Client: The target is a SnoaL-like domain-containing protein from Actinomycetota, possibly just one domain of it, and the binder is a nanobody.

Target sequence: MTTSEMATVLAWHDALNAGDIDTLLRLSSDDIEIGDAHGAGQGHVALRDWAQSLGATVEAGRIYVNDGVVVVEERITSPAGESRSAASAFRVVHDHVTSVFRHDDLAAALAATELTEADLTG

Starting nanobody: QVQLVESGGGVVQTGDSLMLSCTVSGHISRNSLLGWFRQTPRKQREFVAAIFNVDDITIYGNSVKGRFTVSRDNAKNMVYLRMNSLKPEDTAVYFCAVAKSAFGRFLSPEGYDYWGQGTQVTVSS

Folding the sequences together gives this model.
Amino acid sequence: MTTSEMATVLAWHDALNAGDIDTLLRLSSDDIEIGDAHGAGQGHVALRDWAQSLGATVEAGRIYVNDGVVVVEERITSPAGESRSAASAFRVVHDHVTSVFRHDDLAAALAATELTEADLTG
Amino acid sequence: QVQLVESGGGVVQTGDSLMLSCTVSGHISRNSLLGWFRQTPRKQREFVAAIFNVDDITIYGNSVKGRFTVSRDNAKNMVYLRMNSLKPEDTAVYFCAVAKSAFGRFLSPEGYDYWGQGTQVTVSS
Repeated sequence: MTTSEMATVLAWHDALNAGDIDTLLRLSSDDIEIGDAHGAGQGHVALRDWAQSLGATVEAGRIYVNDGVVVVEERITSPAGESRSAASAFRVVHDHVTSVFRHDDLAAALAATELTEADLTG
Repeated sequence: QVQLVESGGGVVQTGDSLMLSCTVSGHISRNSLLGWFRQTPRKQREFVAAIFNVDDITIYGNSVKGRFTVSRDNAKNMVYLRMNSLKPEDTAVYFCAVAKSAFGRFLSPEGYDYWGQGTQVTVSS
């Protein structure tokens, strides 16, 4: 069963991969916070800049959901074809992403959010 | 209840280094986010840096990236901010902050549950 948070995050990933910045911004709050090990920013300008500089395809794997928090296992494939694993933690409020942080792996994202295997979606 | 006390502030010259410390009284859970903010008069608190307690991943504000390093020592209940290559624009009151859990807002003050009273850093030209 797909939750509202899960649907929002999947659409967010689809928009990101399609380069559909207008949809990405529409799925994100005006004050969205974005972060990873390389930097962080707030707002639609920061999100647009981050998405446009990404240069990679982000494929969703396992998804964990609890009470507005979504952790997505990610496979990130560069234009050169090299892939790496990561995981992003999302906060979703009223069908908008309000924060996203990319962790180095799934275990780190789950630990940071207190999600467990019981929260895995089917 | 968590209480935070910053120390290590002072007056330094442009180009100097300084290390701020934050003593945390009480328990910091493994999923806490440990952060530093700064504030100049008539401005809102600005995000400086944070560290995820669970895996030591760090986040930096754009104006301090490459110059500042956040770290922690849970055995001593301490959070640190090492500031290198200080500039006059780094002059501010620096606050230590703790979010009880690391999901939600991490760049904004409203994401943090506990705050210290701040320590002044002044960087002379």

Where do they meet?

Consultant: The site spans target strands carrying Glu33 and Phe101, nearby loops, and a helical stretch around Ala112. Numbering is sequential along each chain, with no antibody scheme. All structures and binding effects here come from evaluating modelled interfaces, not from measurement.

Client: What does G104F+S108R do in CDR3?

Consultant: Computed binding goes down. Binder Gly104 loses its backbone hydrogen bond to target Ser99, and the phenylalanine only grazes target Arg91. Binder Ser108 hydrogen-bonds to target Glu33 and Gln42, whereas arginine merely brushes them despite its complementary charge to Glu33. Either substitution could be responsible.

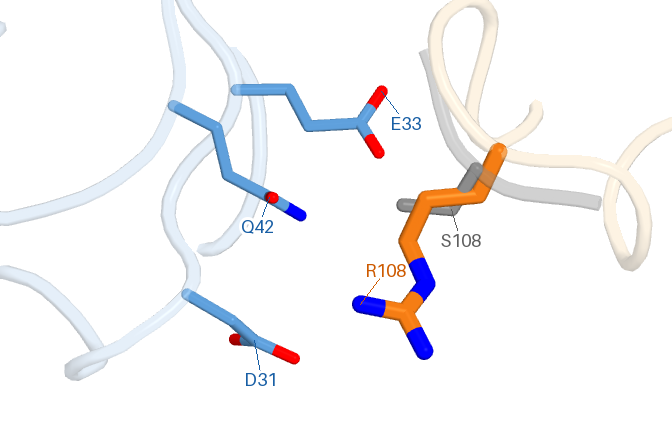
S108R beside target Asp31, Glu33 and Gln42, with the old side chain gray, the new one orange and target residues blue. The close-ups each come from a single predicted structure, whose polar contacts are dashed; the text counts only contacts that most of the models share.

Client: And I57T+S101T?

Consultant: Predicted affinity increases, making this mutant the working design. In CDR2, threonine keeps the isoleucine's contact with target Phe101 but drops that with Asp104, perhaps sparing a charged group a greasy neighbor. Binder position 101, in CDR3, has no consistent contact either way, so the credit cannot be assigned.

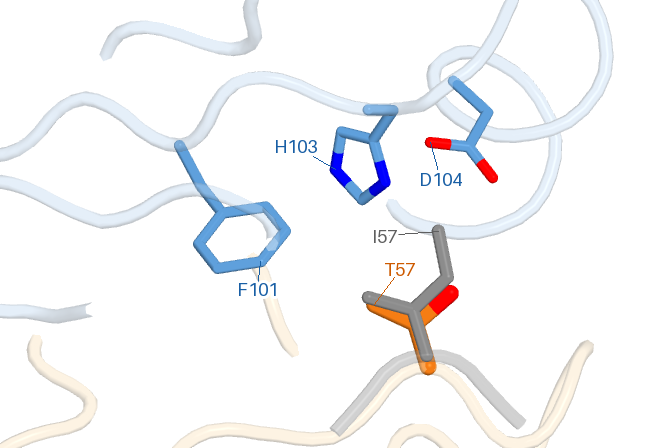
I57T with target Phe101, His103 and Asp104.

Client: What about F52D in CDR2?

Consultant: The modelled interaction gets much weaker. Binder Phe52 lies against target Phe101, His103 and Ala112, while aspartate hardly reaches the first two. A small charged group probably cannot replace a ring on this largely nonpolar patch. Binder Ser108 also loses its backbone bond to target Glu33.

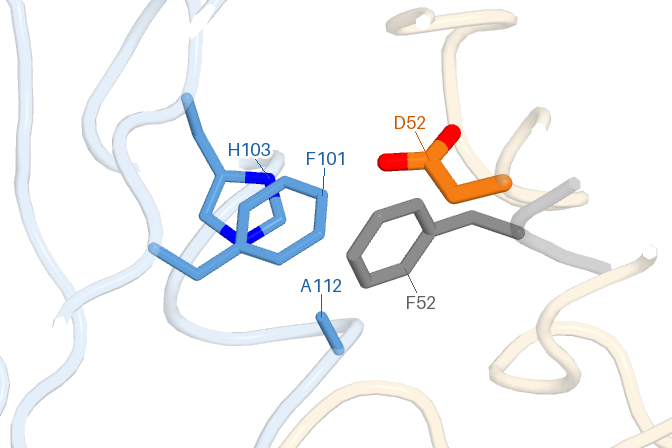
F52D with target Phe101, His103 and Ala112.

Client: How does G104R fare?

Consultant: It is predicted to be neutral and is not kept. The glycine only skims target Ser99 in the working design, and arginine makes a backbone hydrogen bond there. Its long side chain seems tolerated without adding anything.

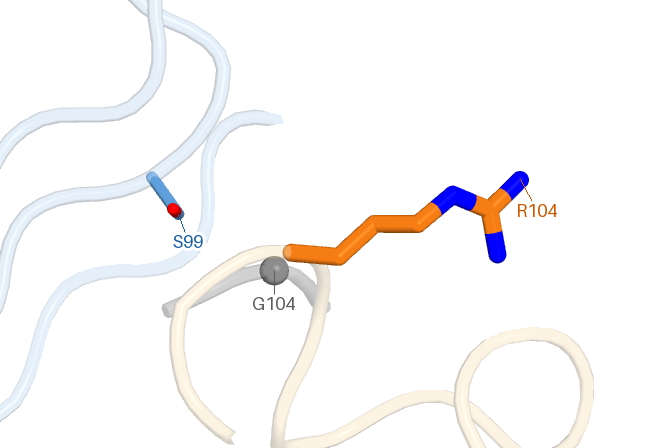
G104R with target Ser99.

Client: What happens with N31Y+A102V?

Consultant: Predicted binding is weaker. Binder Asn31, in CDR1, touches target Ala112 and hydrogen-bonds to Glu114, while tyrosine finds no lasting partner. In CDR3, valine turns a glancing contact with target Ala112 into a backbone hydrogen bond, but neighboring binder Phe103 leaves target Val69 and Thr113. These losses may outweigh the gain.

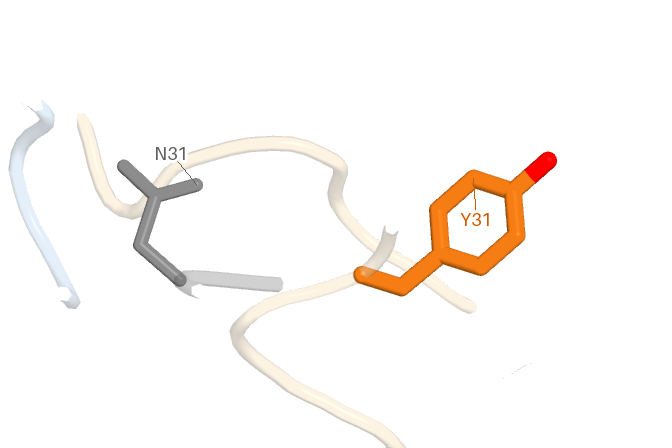
N31Y, with the old binder overlaid on the new pose and no target residue near enough to draw.

Client: And I59M+L107T?

Consultant: Computed binding falls sharply, and no reliable pose emerges. Binder Ile59, in CDR2, normally rests against target Phe101. Binder Leu107, in CDR3, covers target Glu33, Ala40 and Gly41 and bonds to Glu33 through its backbone. Shorter, polar threonine may cover that surface poorly, but methionine could also contribute.

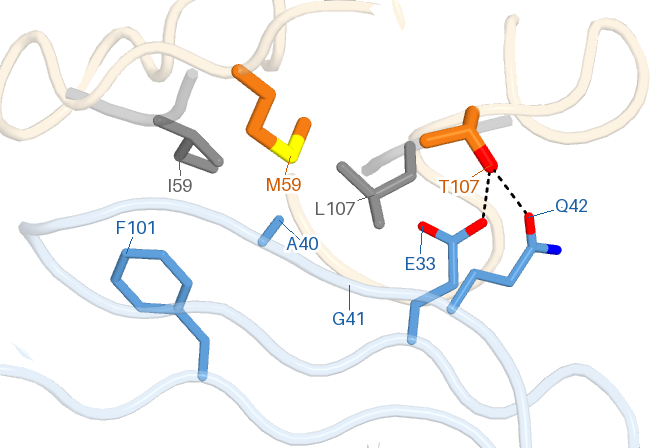
L107T and I59M with target Glu33, Ala40, Gly41, Gln42 and Phe101.

Client: What does D55G do in CDR2?

Consultant: It is predicted to be deleterious. The aspartate only brushes target Ala108, and glycine makes no regular contact. Binder Asn31 and Val54 also lose target Ala112 and Ala111, respectively, so added flexibility may unsettle the loops.

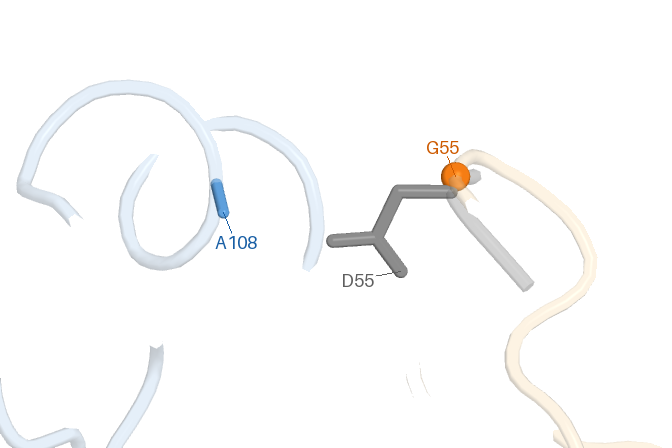
D55G with target Ala108.

Client: How about F103A in CDR3?

Consultant: The modelled interaction gets stronger, and this becomes the working design. Alanine still touches target Val69 and Thr113. Binder Thr101 now reaches target Glu114, and binder Ala102 settles against target Ala112 with a backbone hydrogen bond. Removing the ring plausibly lets the loop sit closer.

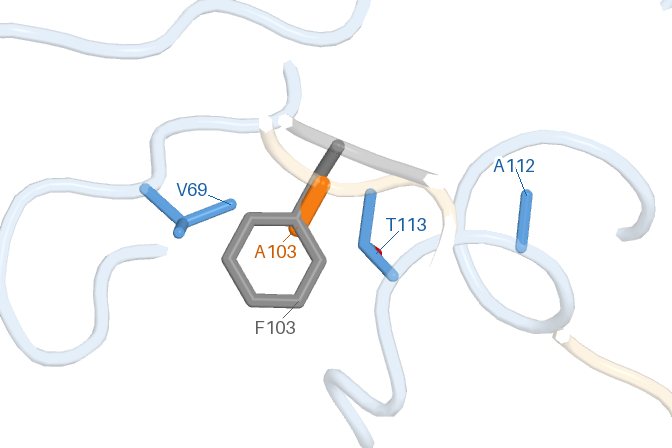
F103A with target Val69, Ala112 and Thr113.

Client: And A102W?

Consultant: Predicted affinity decreases steeply. Tryptophan reaches target Ala89 and Thr113 but gives up the backbone bond to Ala112, and binder Ala103 loses target Val69 and Thr113. Its bulk probably displaces the loop.

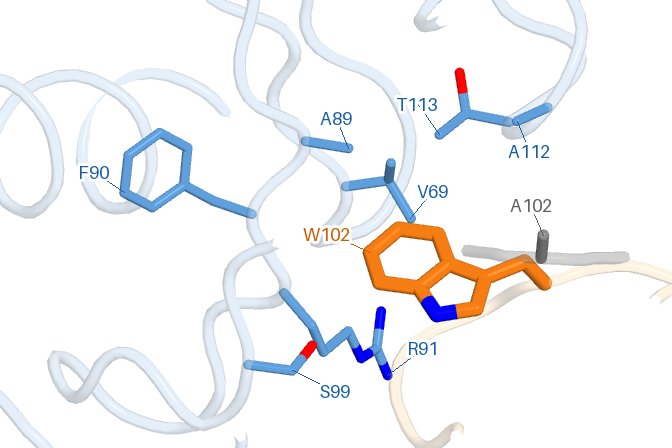
A102W with target Val69, Ala89, Phe90, Arg91, Ser99, Ala112 and Thr113.

Client: What comes of A103G+F106L?

Consultant: Predicted binding is far weaker, with no dependable pose. Glycine removes the binder methyl group facing target Val69 and Thr113. Leucine replaces a CDR3 ring that lies across target Glu33, Ile34, Gly35 and Phe101. Both remove nonpolar surface, and their effects cannot be separated.

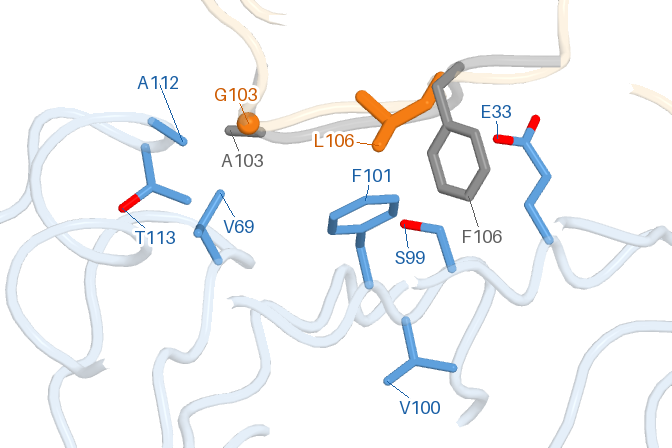
F106L and A103G with target Glu33, Val69, Ser99, Val100, Phe101, Ala112 and Thr113.

Client: What about N31F+I59Y?

Consultant: Computed binding goes down a long way. Phenylalanine forfeits the asparagine's contacts with target Ala112 and Glu114. Tyrosine keeps target Phe101, spreads over Gly35, Asp36, Gly39 and Ala40, and hydrogen-bonds to the Asp36 backbone. However, binder Phe106 loses its packing against target Glu33 and Ile34, and binder Phe52 loses target Ala112. The new contacts may come at the expense of more valuable ones.

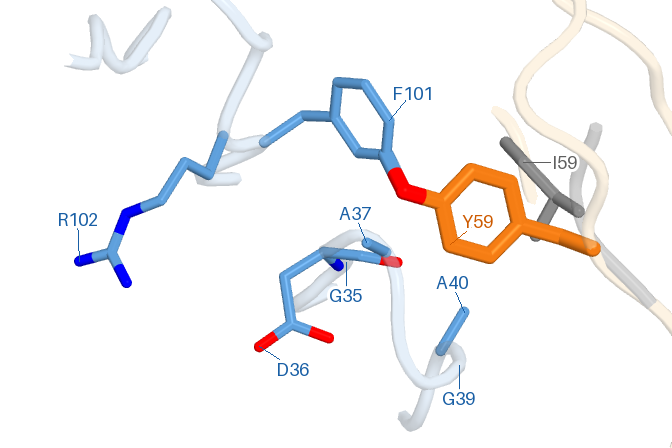
I59Y with target Gly35, Asp36, Ala37, Gly39, Ala40, Phe101 and Arg102.

Client: And D55W+S108K?

Consultant: The pair is predicted to be strongly deleterious, and its placement is uncertain. Tryptophan adds bulk where the aspartate just grazes target Ala108, and lysine removes the serine hydroxyl beside target Glu33 and Gln42. As with arginine, a long cation may fit badly there, though neither appears alone.

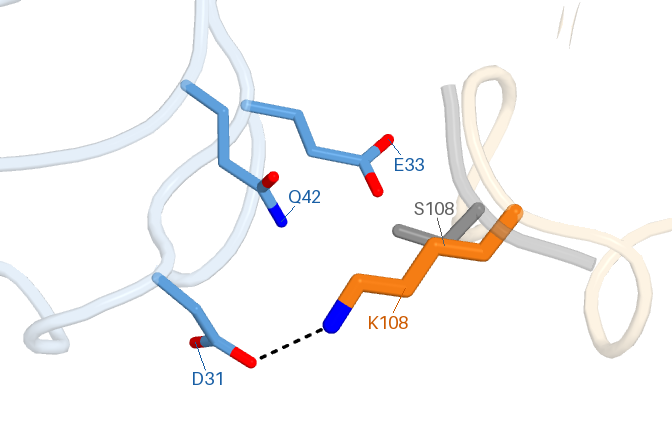
S108K with target Asp31, Glu33 and Gln42.

Client: What does F106K do?

Consultant: The modelled interaction gets far weaker, leaving no trustworthy pose. This isolates binder Phe106, whose backbone bonds to target Glu33 while its ring covers the strand and meets target Phe101. Flexible, charged lysine probably cannot replace that flat surface, even with an acid nearby.

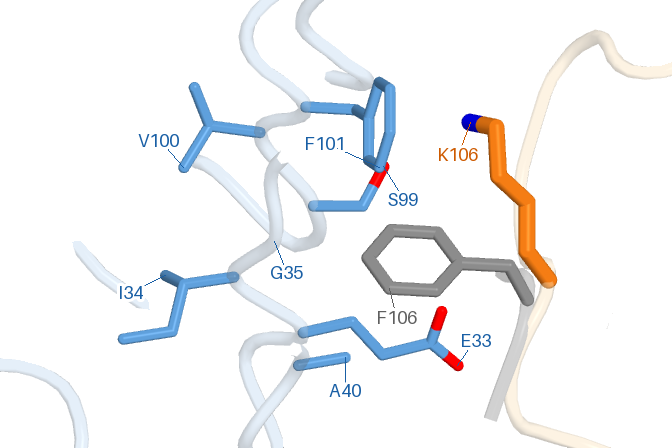
F106K with target Glu33, Ile34, Gly35, Ala40, Ser99, Val100 and Phe101.

Client: How does I59F fare?

Consultant: Predicted affinity is essentially unchanged, so isoleucine stays. Both side chains contact target Phe101, and binder Phe106 additionally touches target Val100. A ring evidently fits here without a clear advantage.

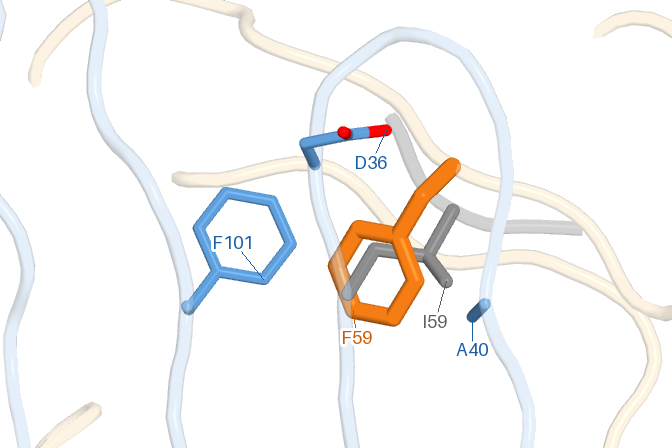
I59F with target Asp36, Ala40 and Phe101.

Client: And N31L?

Consultant: Computed binding goes up, and the substitution is kept. Leucine gives up the asparagine's contacts with target Ala112 and Glu114. Instead, binder Ser32 touches target Ala112 and hydrogen-bonds to its backbone, while binder Val54 gains target Ala108. Similar shifts accompany tyrosine and phenylalanine at this position in their double mutants, so contacts alone do not explain the benefit.

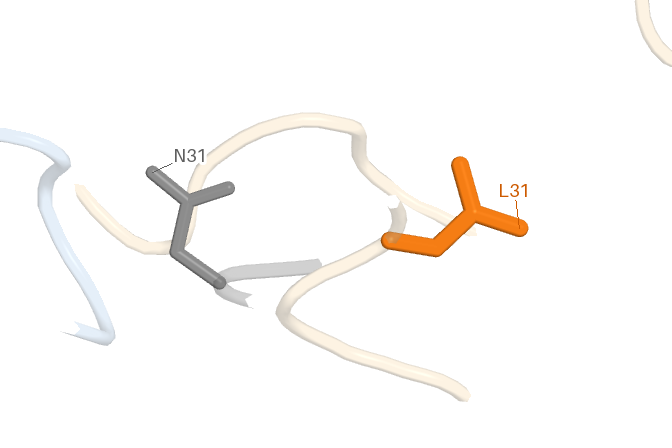
N31L, with the old binder overlaid on the new pose and no target residue near enough to draw.

Client: Which design is best overall?

Consultant: The one carrying N31L+I57T+S101T+F103A. Its predicted binding is far stronger than the starting nanobody's, and its interface is modelled with confidence.

Final sequence: QVQLVESGGGVVQTGDSLMLSCTVSGHISRLSLLGWFRQTPRKQREFVAAIFNVDDTTIYGNSVKGRFTVSRDNAKNMVYLRMNSLKPEDTAVYFCAVAKTAAGRFLSPEGYDYWGQGTQVTVSS

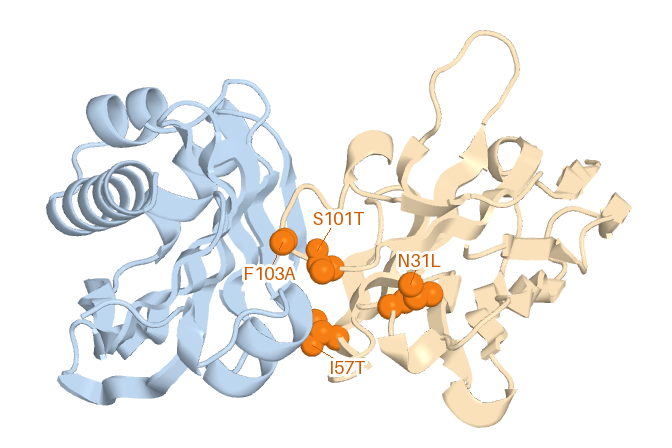
The final complex, with the target pale blue, the binder pale orange and side chains that differ from the start as orange spheres.

Client: So what does this target want from a binder?

Consultant: The predictions favor aromatic rings at binder positions 52 and 106 around target Phe101, supported by isoleucine or phenylalanine at 59. Binder Phe106, Leu107 and Ser108 hold target Glu33 through backbone hydrogen bonds, and binder Arg105 forms a salt bridge with target Asp31. Keeping leucine at 107 and serine at 108 looks prudent, though that evidence comes from double mutants.

Near target Val69, Ala112 and Thr113, the predictions favor small alanines at binder positions 102 and 103. They also favor leucine at binder position 31 and, as a pair, threonines at 57 and 101. They argue against charged replacements for the two key rings, tryptophan at 102, glycine at 55, and new contacts that displace the existing CDR3 packing.